Biochemist: The target is a YokE-like PH domain-containing protein: MEEFINFLDSNLYLNGFKMIKLSSNKILIFKSFSKYSKCIYIDIIDDIIQVKIDKIFDVYGFYNGIERLMLPKNSFNDMKSSLNYIQKNCR

The starting minibinder is: MERTLRFRAGDKEFEVPVSDILFKEPFIDDEGVRKTAVIFHRDDRVYFAKIDEKGNVSLAVLQ

The predicted pose of the binder on its target:
Amino acid sequence: MEEFINFLDSNLYLNGFKMIKLSSNKILIFKSFSKYSKCIYIDIIDDIIQVKIDKIFDVYGFYNGIERLMLPKNSFNDMKSSLNYIQKNCR
Amino acid sequence: MERTLRFRAGDKEFEVPVSDILFKEPFIDDEGVRKTAVIFHRDDRVYFAKIDEKGNVSLAVLQ
Repeated sequence: MEEFINFLDSNLYLNGFKMIKLSSNKILIFKSFSKYSKCIYIDIIDDIIQVKIDKIFDVYGFYNGIERLMLPKNSFNDMKSSLNYIQKNCR
Repeated sequence: MERTLRFRAGDKEFEVPVSDILFKEPFIDDEGVRKTAVIFHRDDRVYFAKIDEKGNVSLAVLQ
């Protein structure tokens, strides 16, 4: 995990996104826009880097969330290939 | 003893210990509205709240 965070710190242009560690194997990269927030979830499981893209739209008041948002997951076996996908989604 | 962040989302009230807050920063959205983004743990889940200056809250479950 720390090797990957250091890799992203050195190579990723965040473009106003924020990067935080959610747990020992989970990273969130996100940016808040006026009507939605774009979230990039990164899970590292057995050296496989899994990346999911999510847009969370602002709604009136409280919902029970969008826990069932089924986005395509992309898996990568090395840091460099995951970087290209993450980088293009920091927009 | 522990400081908490309190807010209301819909009919639910939240009282989040500061130690559970992963991220809290103000921002200005594309329409110029000032809001605060808060990401926090609760009950083995991760939440993302956006709170405007009037106290209106948009709340989502991330994980």

Structural biologist: All structures and binding outcomes here are computed predictions, not measurements.

Biochemist: Binder Q63, on strand 6, only grazes target L22, K26, Y41 and D43. Is the Q63D variant a stronger binder?

Structural biologist: No, it is predicted to be weaker, so the starting design remains the incumbent. D63 makes no lasting contact, and binder F48 loses target C39. Repulsion from target D43 may contribute.

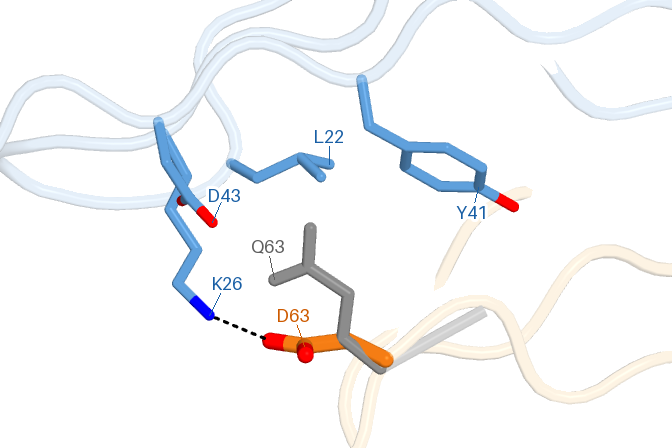
Q63D beside target L22, K26, Y41 and D43, with the old side chain gray, the new orange and target residues blue. Each close-up shows one of several predicted models, with close polar atoms joined by dashes; some don't hold up in repeat predictions, and the text doesn't count them.

Biochemist: Binder loop residue E31 brushes target S34 and K35, the binder's own K35 on strand 4 pairs with target D58, and R45 on strand 5 has no steady partner. Does E31K/K35T/R45P bind more poorly?

Structural biologist: Yes, in the prediction, which yields no reliable docking. Losing the salt bridge or putting proline in a strand could each be responsible.

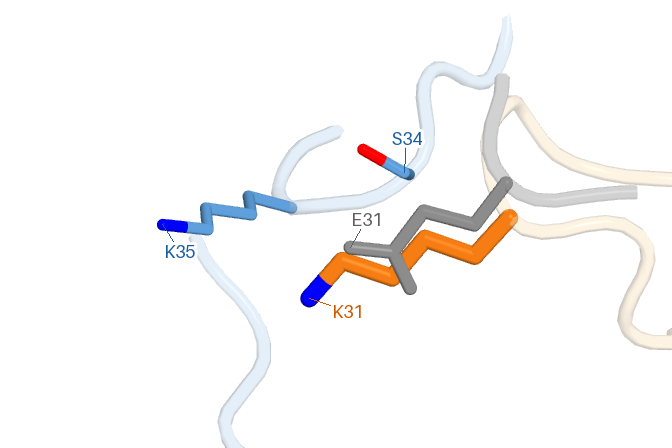
E31K beside target S34 and K35.

Biochemist: Binder A9 on strand 1 grazes target F62, D29 on strand 3 rests against target S34, and L62 on strand 6 against target Y41. Is A9I/D29Y/L62E favourable?

Structural biologist: No, it is predicted to be very unfavourable, leaving the binder's placement uncertain. Replacing leucine with a charge against an aromatic ring is one plausible cause.

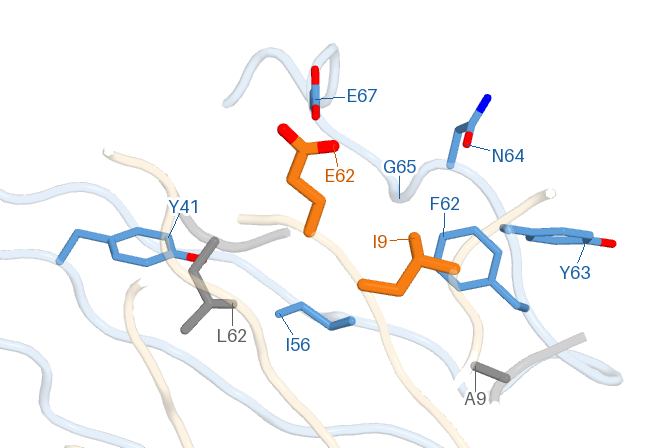
L62E and A9I, overlaid on the earlier pose, near target Y41, I56 and F62.

Biochemist: Binder F48 on strand 5 contacts target F30, S37 and C39. On strand 6, S58 hydrogen-bonds to target D58, and V61 skims target N64 and G65. Does F48W/S58P/V61E lose or gain affinity?

Structural biologist: It loses much predicted affinity, and no convincing complex emerges. Proline removes the hydroxyl and may distort the strand, though its effect isn't isolated.

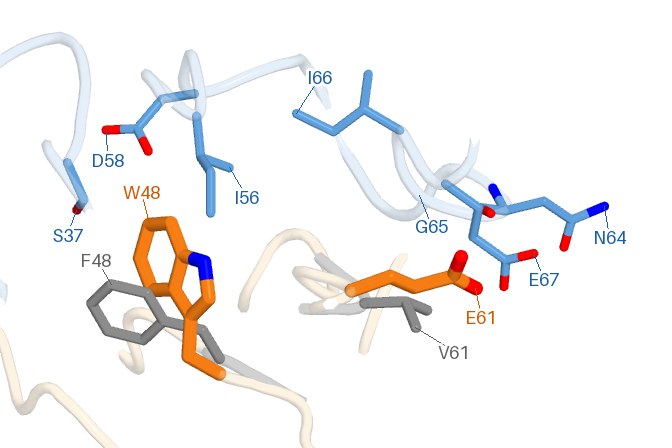
F48W and V61E, overlaid on the earlier pose, near target S37, I56, N64 and G65.

Biochemist: Besides binder A9 near target F62, F27 on strand 3 meets target S32, and A60 on strand 6 meets target I56. What would you anticipate from A9F/F27H/A60E?

Structural biologist: A steep predicted decline, without a dependable pose. Glutamate may be too large and charged for the spot against target I56, but the other substitutions could also matter.

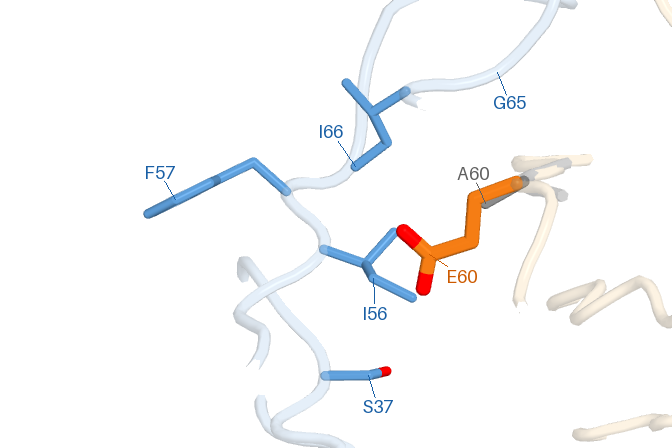
A60E, overlaid on the earlier pose, near target S37, I56 and I66.

Biochemist: Assume A9V/H41R is introduced. Binder H41, on strand 4, only brushes target L22, as A9 does target F62. Is binding predicted to drop?

Structural biologist: No, it is predicted to rise, and this becomes the incumbent. V9 nestles against target G61, F62 and Y63, while R41 hydrogen-bonds to the target L22 backbone. Binder K50 and S58 gain bonds to the target backbone, although S58 loses its bond to target D58. Valine's extra nonpolar surface and arginine's reach may both help.

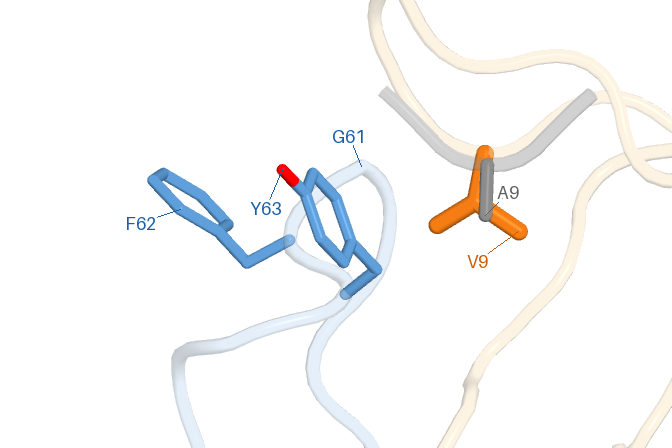
A9V beside target G61, F62 and Y63.

Biochemist: Binder F23, on strand 3, lies against target K18, I20 and F30, and loop residue D30 now hydrogen-bonds to target S34. Is F23I/D30N a stronger binder?

Structural biologist: No, it is predicted to be far weaker and cannot be placed reliably. Isoleucine may cover that largely nonpolar patch poorly, though D30N could share the blame.

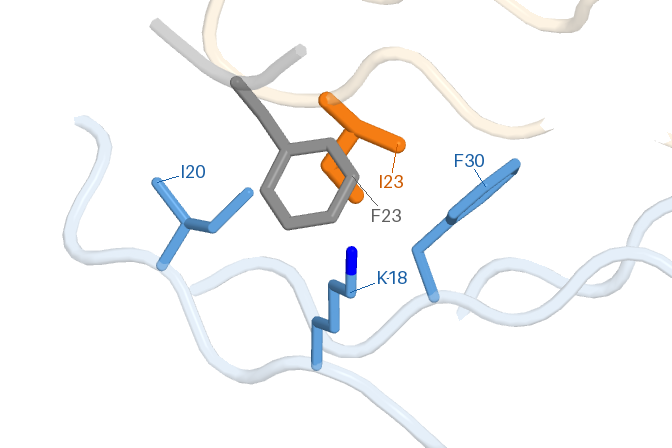
F23I beside target K18, I20 and F30.

Biochemist: Binder A37, on strand 4, hardly reaches target S32. Does A37E bind more poorly than the incumbent?

Structural biologist: No, it is modelled as binding more strongly and is carried forward. E37 hydrogen-bonds to target S32, which alanine's methyl cannot do. That apparently outweighs the hydrogen bonds lost from binder D30 to target S34 and binder K50 to target F33.

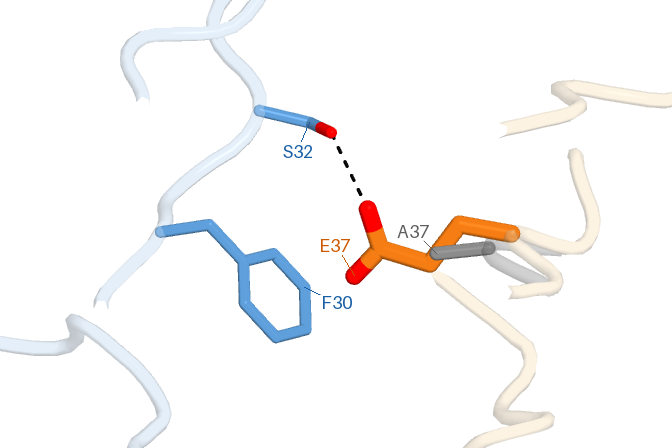
A37E beside target F30 and S32.

Biochemist: With that E37 bond in place, binder F48 contacts target F30 and S37, and A60 contacts target I56 and I66. Is E37D/F48L/A60S favourable?

Structural biologist: Yes, it is predicted to be, making it the new incumbent. D37 keeps the bond to target S32 and adds packing against F30. L48 makes only glancing contact, S60 retains target I56, and binder D30 regains hydrogen bonds to target S34. Shorter side chains at 37 and 48 might let the surfaces settle together, but no substitution can be credited alone.

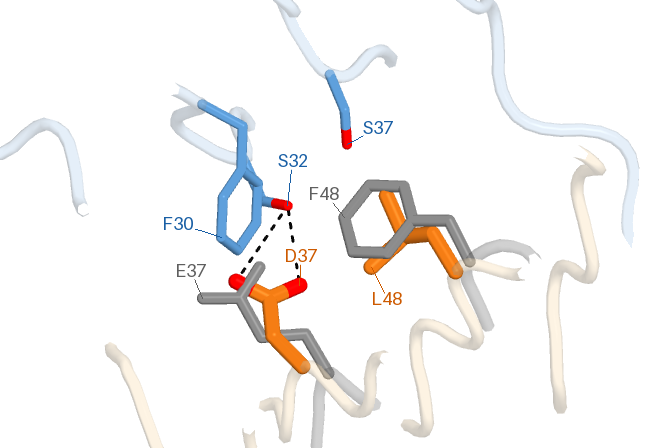
F48L and E37D beside target F30, S32 and S37.

Biochemist: Binder E25, on strand 3, forms a salt bridge with target K18. Does E25Q lose or gain affinity?

Structural biologist: It loses predicted affinity. Glutamine is similar in size but neutral, and scarcely touches that lysine, suggesting the charge matters.

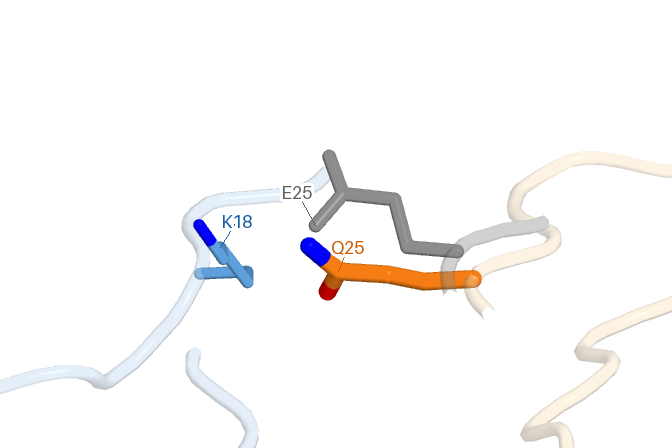
E25Q beside target K18.

Biochemist: Binder K50, on strand 5, touches target S32, pairs with D58, and hydrogen-bonds to S37 and the F33 and Y36 backbones. Binder S58 touches target D58 and Y60 and bonds to the V59 backbone. What would you anticipate from K50R/S58K?

Structural biologist: A decline in computed binding. R50 keeps the salt bridge but loses target Y36 and S32, while K58 merely skims target D58 and V59. Both larger side chains may fit this polar network less well.

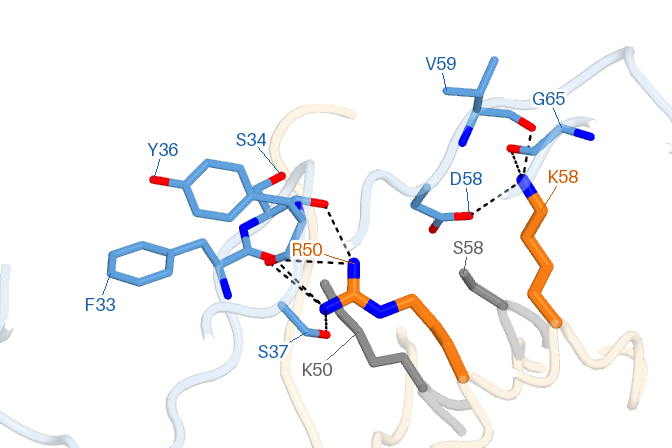
K50R and S58K beside target F33, Y36, S37, D58 and V59.

Biochemist: Assume I39V/N56Q is introduced. Binder I39 on strand 4 contacts target F30, and N56 on strand 6 contacts target Y60. Is binding predicted to drop?

Structural biologist: No, it is predicted to stay level, and the incumbent stands. V39 meets target I20, L28 and F30, and Q56 keeps target Y60. Both substitutions are conservative, and the added contacts bring no evident benefit.

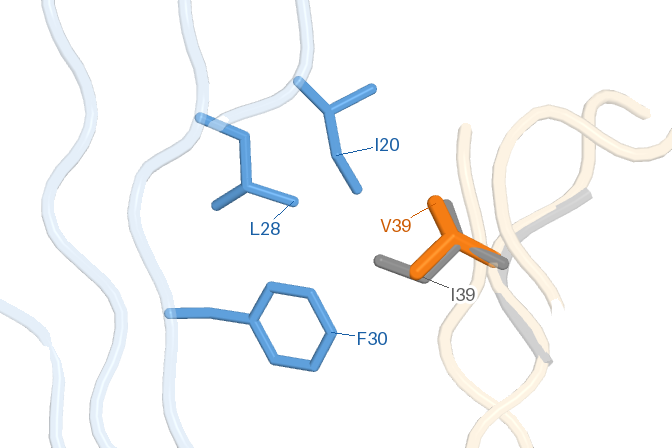
I39V beside target I20, L28 and F30.

Biochemist: Binder F27 rests on target S32. Is F27Y a stronger binder?

Structural biologist: No, it is predicted to be weaker. Y27 keeps that contact, but binder D29, D30 and E31 each lose an interaction with target S34. The added hydroxyl may nudge the neighbouring loop.

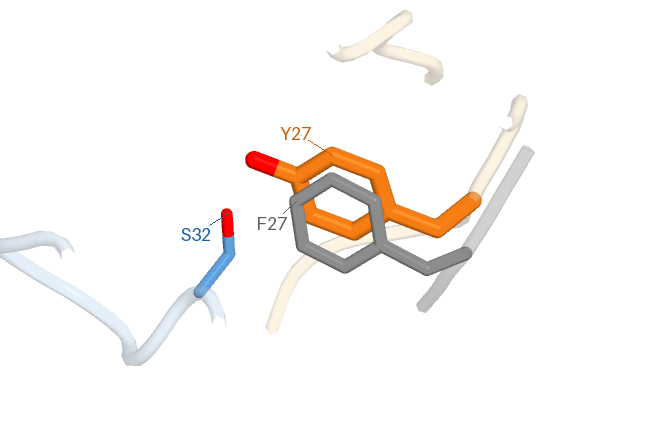
F27Y beside target S32.

Biochemist: In that binder loop, E31 leans on target S34. Does E31P bind more poorly?

Structural biologist: Yes, according to the prediction. P31 hardly meets target S34, and binder D30 loses its packing and backbone hydrogen bond there. Proline's rigidity probably reshapes the loop.

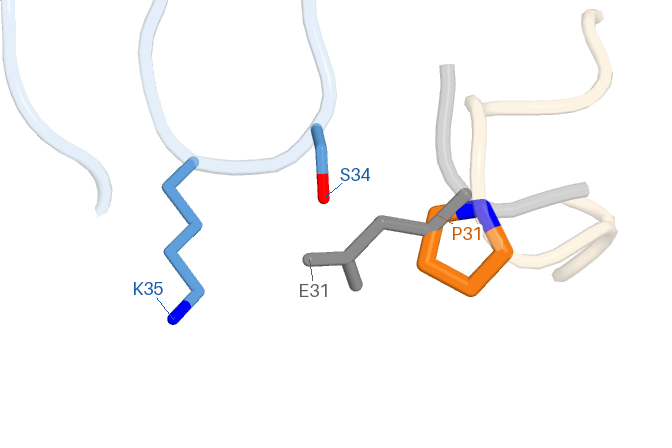
E31P beside target S34 and K35.

Biochemist: Binder R41 bonds to the target L22 backbone, Q63 now sits against that leucine, and S60 against target I56. Is R41L/S60D/Q63K favourable?

Structural biologist: No, it is predicted to be strongly unfavourable, with no trustworthy pose. Leucine cannot supply arginine's hydrogen bond, and aspartate puts charge against a nonpolar residue. Either could contribute, as could Q63K.

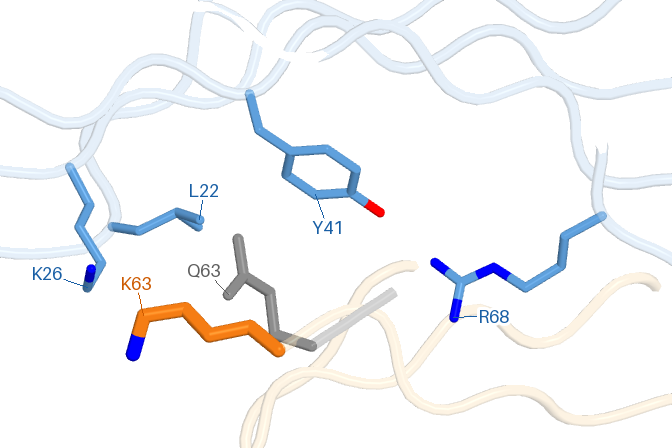
Q63K beside target L22, K26, Y41 and R68.

Biochemist: R41H/L48W replaces that same arginine and the leucine that grazes target F30, S32 and S37. Does it lose or gain affinity?

Structural biologist: It loses predicted affinity. W48 presses against target F30, S37 and C39, but H41 lacks the bond to target L22, and binder D37 and K50 shed contacts. The missing bond or crowding by tryptophan could explain it.

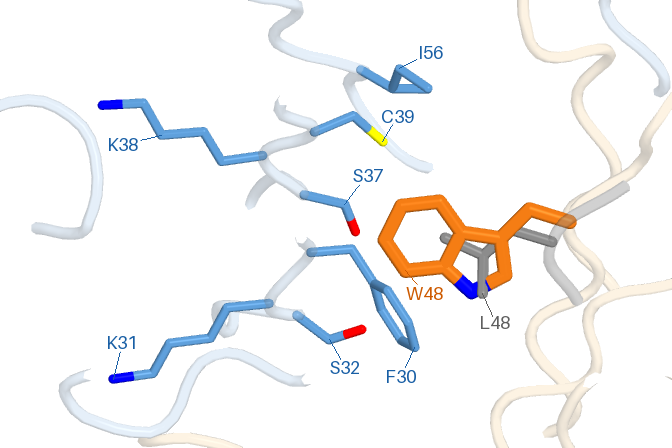
L48W beside target F30, S32, S37 and C39.

Biochemist: Which design is best overall?

Structural biologist: The incumbent, carrying A9V/A37D/H41R/F48L/A60S, is predicted to bind far better than the start, with a confidently modelled interface: MERTLRFRVGDKEFEVPVSDILFKEPFIDDEGVRKTDVIFRRDDRVYLAKIDEKGNVSLSVLQ

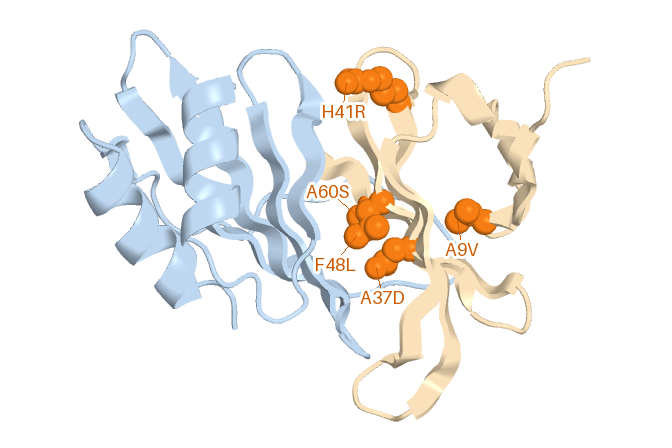
The final complex, with the target pale blue, the binder pale orange and side chains changed from the start as orange spheres.

Biochemist: What does this target want from a binder?

Structural biologist: The predictions favour nonpolar side chains over its hydrophobic patches: binder F23 and I39 on target F30, V9 on target F62, and L62 on target Y41. Binder strand 6 also hydrogen-bonds to the target backbone through V57 and S58.

They favour precisely placed polar groups too: an acid at binder 25 for target K18, a carboxylate at 37 for target S32, and D30's loop against target S34. Arginine at 41 for the target L22 backbone and lysine at 50 for target S37 and D58 also look useful, as do modest side chains at 48 and 60, though none of these positions is varied alone.

They disfavour glutamine at binder 25, tyrosine at 27, proline at 31 and aspartate at 63. Less certainly, the combined variants argue against prolines in strands, losing the ring at 23, tryptophan at 48, and acids at 60 to 62.